# Changing a minibinder against a bacterial toxin

The target was a bacterial toxin, or possibly one domain of it: MIIWDREKNEWLKKERNISFEDIELAILEDRVIDILEHPNREKYLNQKLLIVEIENYAYVAPYVEDEEGNIFLKTIFPSRKYTKKYLRGGKNDK

The starting design was a 65-residue minibinder: QDDRFEFRIFRPRRGSRTPWILVVDREDGSPFMLLRVEPGESDDEALARARRLAAEQARARARSR

In silico complex, binder last:
Amino acid sequence: MIIWDREKNEWLKKERNISFEDIELAILEDRVIDILEHPNREKYLNQKLLIVEIENYAYVAPYVEDEEGNIFLKTIFPSRKYTKKYLRGGKNDK
Amino acid sequence: QDDRFEFRIFRPRRGSRTPWILVVDREDGSPFMLLRVEPGESDDEALARARRLAAEQARARARSR
Repeated sequence: MIIWDREKNEWLKKERNISFEDIELAILEDRVIDILEHPNREKYLNQKLLIVEIENYAYVAPYVEDEEGNIFLKTIFPSRKYTKKYLRGGKNDK
Repeated sequence: QDDRFEFRIFRPRRGSRTPWILVVDREDGSPFMLLRVEPGESDDEALARARRLAAEQARARARSR
């Protein structure tokens, strides 16, 4: 099951105009670009990065998996790096 | 026979292209589980594992409410 902190979701709606429900919808609409291990394994053991496309832009949702297989979404941020890498082809963007 | 879960195999569009299984709960249309297909696992084997794990997770949730 995908779960999240309600207060964090309200903060995201207010401060970033994005929600965890938008991530769920992106998954259901087959908009997953990639799923990566967190690059800082030492600090964020068992965290993965869910990268999705929303309106032709890449968003990153870090998450952890619990022992019951729940997916706990931590936050959401837009990513210029992954937008350029995955959605612009890198070579076509200046 | 009513199936609670829908199982979809997908490959992320970029990166490793490792196949994953999205398990959708038909009762509310929400994502229930997201499982990586293991190296060397066929689609049929991965789906069988996903069905087993989804059933185990559903039972675990029913016990904990």

The site combined the toxin's N-terminal Met1 and Ile2 with a hydrophobic surface formed by Ile27, Leu28, Val32, Ile35 and Ile71. Its Tyr86 and acidic residues such as Glu24 and Asp34 also took part. The binder met them with three strands, a loop and a helix. Every structure and outcome here was computed, and none was measured.

Each trial changed the incumbent, the best design up to that point.

## Trial 1: R4E and R13A

Binder loop residue Arg4 had no lasting target contact, while Arg13 formed a salt bridge with target Asp30 and a backbone hydrogen bond with target Ile33. The variant ranked lower and could not be placed reliably. Losing positive charge near an acidic site may have contributed.

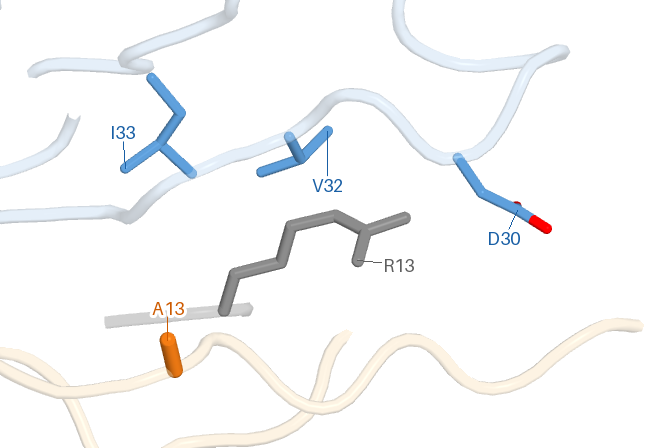
R13A is shown with the old side chain gray, the new one orange, and target Asp30, Val32 and Ile33 blue. The close-ups each come from a single predicted structure, whose polar contacts are dashed; the description keeps to bonds found in a majority of the models.

## Trial 2: F32S and M33F

On the binder's third strand, Phe32 paired its backbone with target Met1, which binder Met33 only grazed. The changes were expected to hurt and were dropped. No dependable binding geometry emerged to explain why.

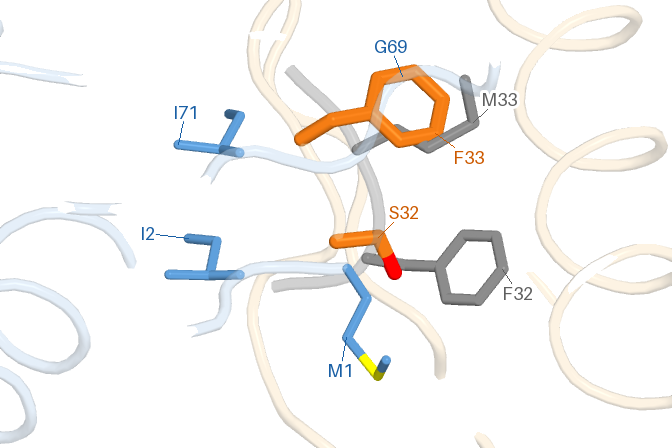
F32S and M33F appear beside target Met1, Ile2, Gly69 and Ile71.

## Trial 3: R8Q and R14K

Arg8, on the binder's first strand, hydrogen-bonded to the backbone of target Leu28. Binder loop residue Arg14 lay against target Tyr86 and bonded to its backbone. The pair was computed to be unfavorable, with an uncertain pose. Shorter side chains might have missed those backbone partners.

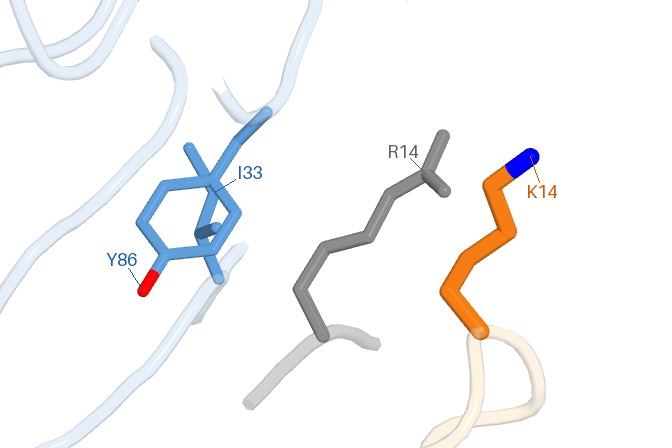
R14K is overlaid on the earlier pose, near target Ile33 and Tyr86.

## Trial 4: R14T and R61A

Binder Arg14 rested on target Tyr86, and Arg61, in the binder's helix, on target Met1. Shortening both was predicted to destabilize the complex. Lost packing is plausible, although the resulting geometry was unreliable.

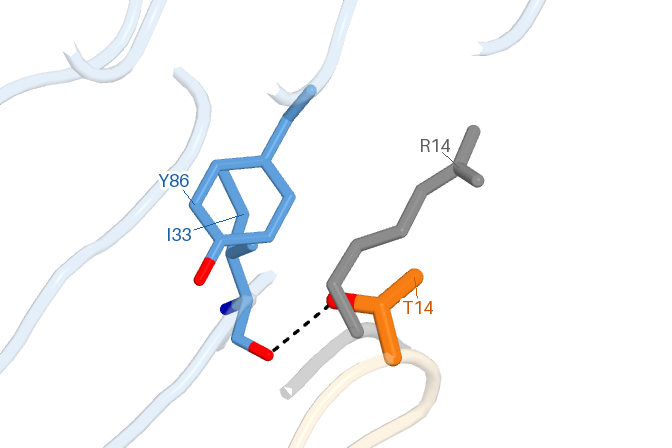
R14T is shown with target Ile33 and Tyr86.

## Trial 5: R14K and V24D

Binder Arg14 touched target Tyr86, while Val24, on the binder's second strand, covered target Leu28. This variant ranked below the incumbent and had no clear placement. Putting a carboxylate against leucine probably carried a desolvation cost.

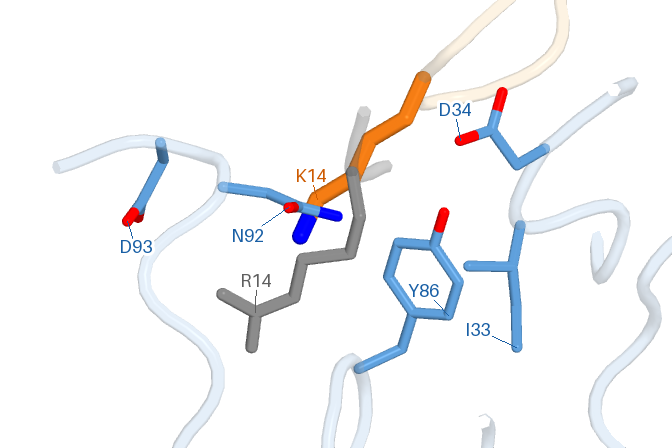
R14K appears with target residues including Ile33, Asp34 and Tyr86.

## Trial 6: R13L and G15N

In the binder's loop, Arg13 paired with target Asp30, and Gly15 brushed target Asp34 and Tyr86. The modelled interface deteriorated, leaving the pose in doubt. Leucine cannot form a salt bridge, and replacing glycine restricts the backbone; either might have mattered.

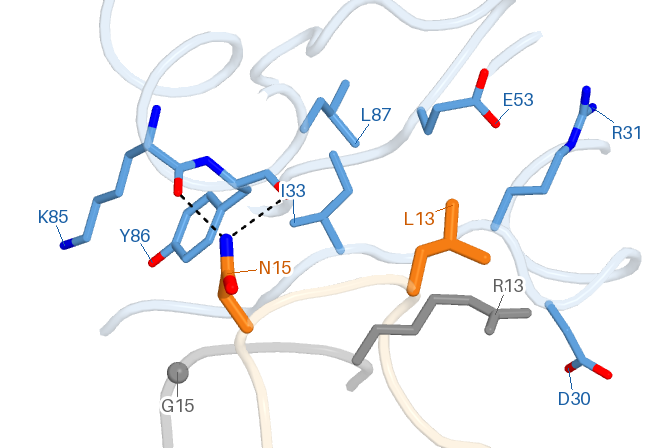
R13L and G15N are drawn near target Asp30, Ile33, Glu53 and Tyr86.

## Trial 7: F10Y and P31M

The binder's first-strand Phe10 sat on target Val32, and its third-strand Pro31 nestled among target Ile2, Glu24 and Leu28. Together the changes were expected to hurt. No trustworthy pose resulted, but larger side chains may have crowded these contacts.

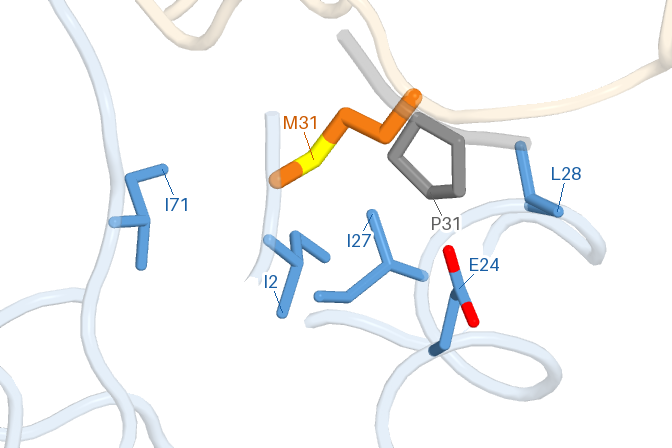
P31M appears among target Ile2, Glu24, Ile27, Leu28 and Ile71.

## Trial 8: R13V and R14K

These adjacent binder arginines reached target Asp30, Ile33 and Tyr86. Replacing them was computed to be unfavorable, and the placement was unresolved. Every variant lacking Arg13 had now ranked lower, suggesting that its charge mattered, though it was never changed alone.

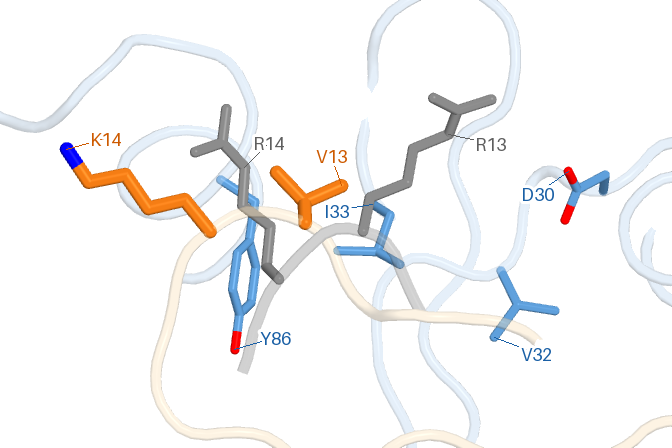
R13V and R14K are shown with target Asp30, Val32, Ile33 and Tyr86.

## Trial 9: S16R and R61E

Binder loop residue Ser16 skimmed target Asp34, while binder Arg61 leaned on target Met1. The variant ranked lower, so the starting design remained the incumbent. The model was too uncertain to supply a reason.

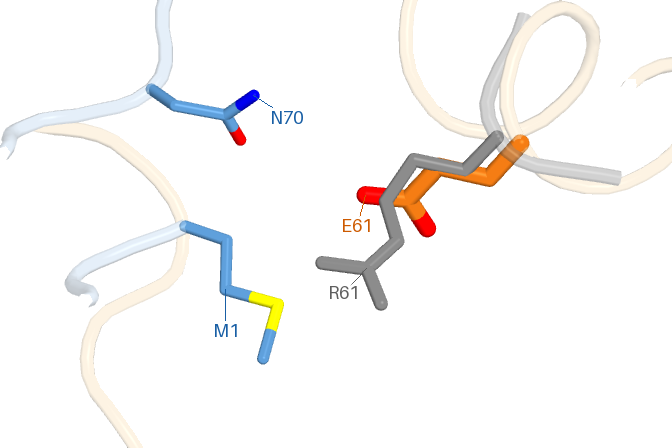
R61E is overlaid on the earlier pose, beside target Met1 and Asn70.

## Trial 10: S30R and L34I

On the binder's third strand, Ser30 scarcely reached target Glu24, and Leu34 lay against target Ile35 and Ile71. The modelled interface improved, and both changes were kept.

Binder Arg30 formed a salt bridge with target Glu24 and a hydrogen bond to the backbone of target Ile2. Binder Ile34 still met target Ile71 but exchanged Ile35 for Ile27. Arginine's reach and charge probably suited this acidic spot, though isoleucine's different branching may also have helped.

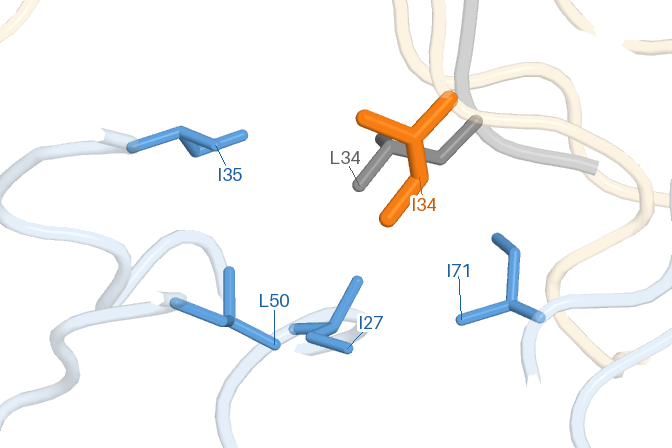
L34I appears among target Ile27, Ile35, Leu50 and Ile71.

## Trial 11: W20H and F32Y

In the new incumbent, second-strand Trp20 touched target Ile35 and Lys48, while binder Phe32 bonded backbone to backbone with target Met1. The changes were predicted to stabilize the complex and were carried forward.

The binder's smaller His20 retained the contact with target Ile35, and its Tyr32 preserved the backbone bond. These contacts do not explain the gain.

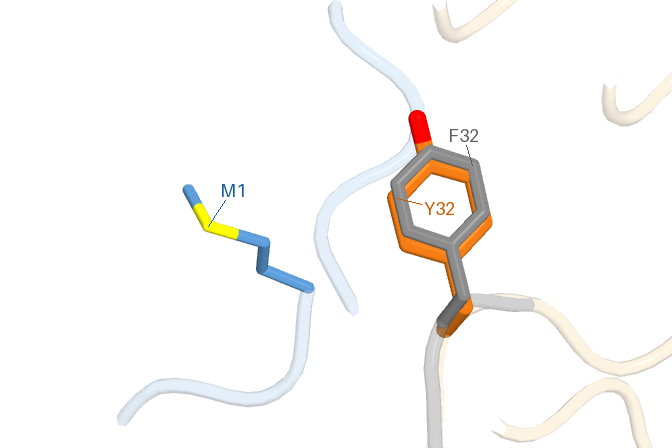
F32Y is shown beside target Met1.

## Trial 12: H20R and D25R

On the binder's second strand, His20 rested on target Ile35, while Asp25 had no persistent target partner. The variant ranked far lower and was discarded. It lacked a credible pose; perhaps arginine suited the hydrophobic contact poorly, or the charge reversal disturbed the binder's fold.

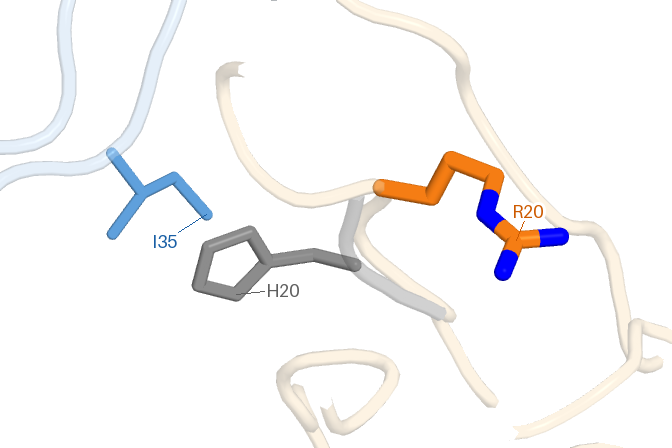
H20R is overlaid on the earlier pose, next to target Ile35.

## Trial 13: G15L and Y32V

Binder Gly15 lightly touched target Asp34 and Tyr86, and binder Tyr32 paired with the backbone of target Met1. The modelled interface deteriorated sharply, so the incumbent stayed.

Binder Leu15 now packed against target Tyr86, while binder Val32 kept the backbone bond and added packing against Met1. Contacts also appeared elsewhere, but binder Ser16 lost a hydrogen bond to target Asp34, and binder Pro31 lost contact with target Ile27. The binder may have sat less well, although these mixed shifts hardly explain so large a drop.

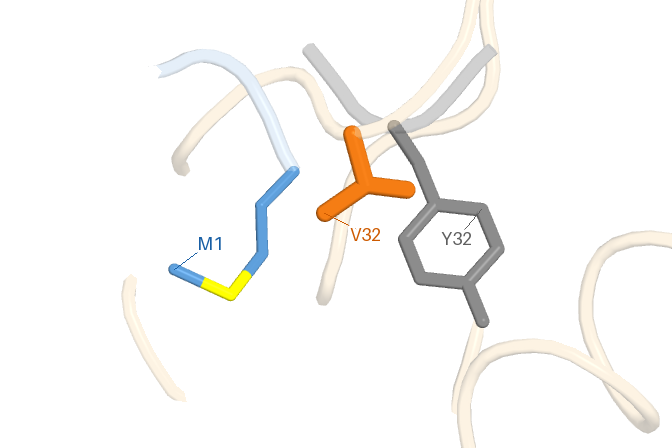
Y32V is drawn with target Met1.

## Trial 14: I9T and R14K

The binder's first-strand Ile9 made no consistent target contact. Its Arg14 by now hydrogen-bonded to the backbone of target Lys85 while lying against Tyr86. The pair was computed to be strongly favorable, and this design became the incumbent.

Binder Thr9 still lacked a steady partner, but Lys14 packed against target Ile33 and Tyr86 and bonded backbone to backbone with Ile33. Binder Arg13 gained backbone bonds to target Val32 and Ile33, and binder Pro12 reached Val32, while binder Ser16 lost its bonds to target Asp34.

Closer pairing of the loop with the target's backbone probably contributed. However, R14K had appeared in three lower-ranking variants, so any benefit may have depended on I9T or the previously kept changes, or been masked by its earlier partners.

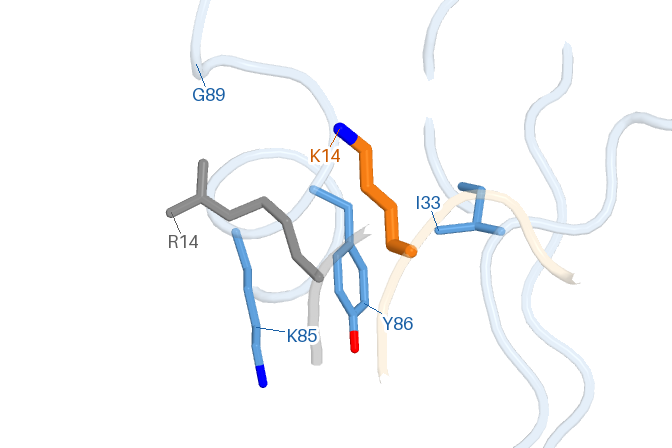
R14K appears with target Ile33, Lys85, Tyr86 and Gly89.

## Trial 15: I34R and R61H

Binder Ile34 sat against target Ile27 and Ile71, and binder Arg61 against target Met1. These changes were expected to hurt badly and were rejected. The pose became uncertain, plausibly because a charged side chain was forced among isoleucines, though R61H may have contributed.

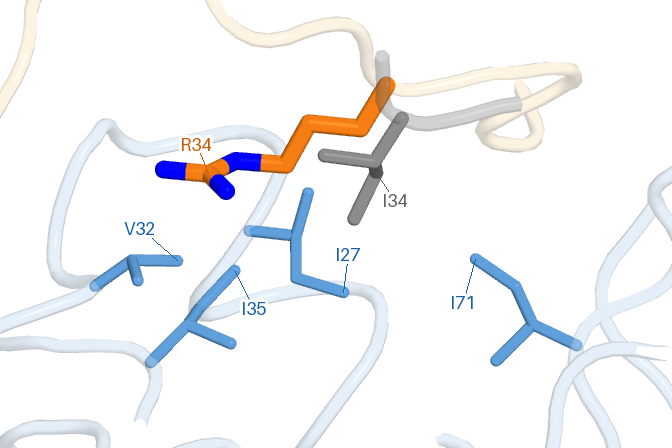
I34R is shown among target Ile27, Val32, Ile35 and Ile71.

## Trial 16: K14F and Q57V

Binder Lys14 contacted target Ile33 and Tyr86, while Gln57, in the binder's helix, hydrogen-bonded to the backbones of target Met1, Glu68 and Gly69. The variant ranked lower and was not kept.

Binder Phe14 preserved the lysine's contacts, but Val57 merely grazed target Glu68. Valine's side chain cannot hydrogen-bond, making Q57V the likelier cause.

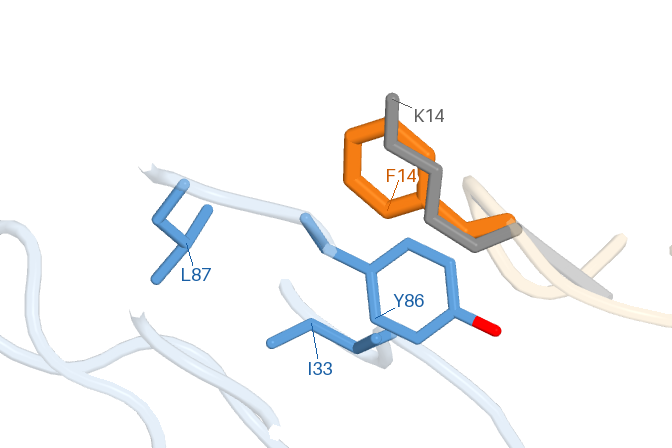
K14F appears beside target Ile33, Tyr86 and Leu87.

## The final design

The best design combined I9T, R14K, W20H, S30R, F32Y and L34I. It ranked far higher than the start, with a confidently predicted interface.

Its sequence was: QDDRFEFRTFRPRKGSRTPHILVVDREDGRPYMILRVEPGESDDEALARARRLAAEQARARARSR

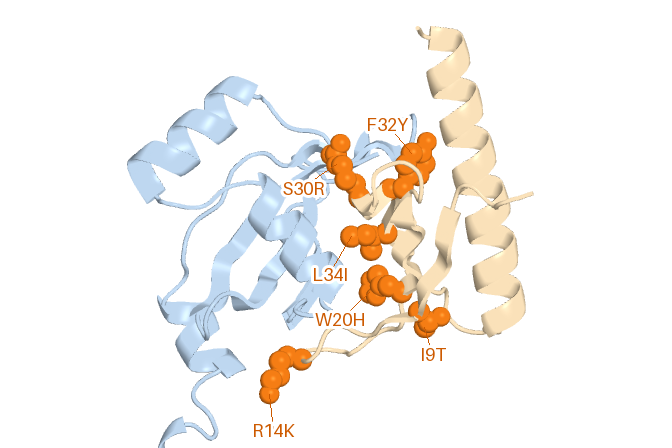
The final complex is shown with the target pale blue, the binder pale orange and the changed side chains as orange spheres.

## What this target wants

The predictions favored a hydrophobic center: binder Phe10 on target Val32, binder Leu22 and Val24 on target Ile27 and Leu28, compact binder Pro31 against the same helix, and binder Ile34 against target Ile27 and Ile71. Rings at binder positions 20 and 32 covered target Ile35 and Met1.

Around this center, they favored backbone pairing, from binder positions 13 and 14 to target Val32 and Ile33, and from binder position 32 to target Met1. Long polar side chains completed the edges. Binder Arg8 and Gln57 bonded to the target's backbone, binder Lys14 lay against target Tyr86, and binder Arg30 and Arg13 finished in salt bridges with target Glu24 and Glu53, respectively.

The predictions disfavored variants that put charge at binder positions 20, 24 or 34, enlarged its Gly15 or Pro31, removed the ring at its position 32, or replaced its Arg13, Gln57 or Arg61. Because the changes always came in pairs, each single-position preference remains an inference.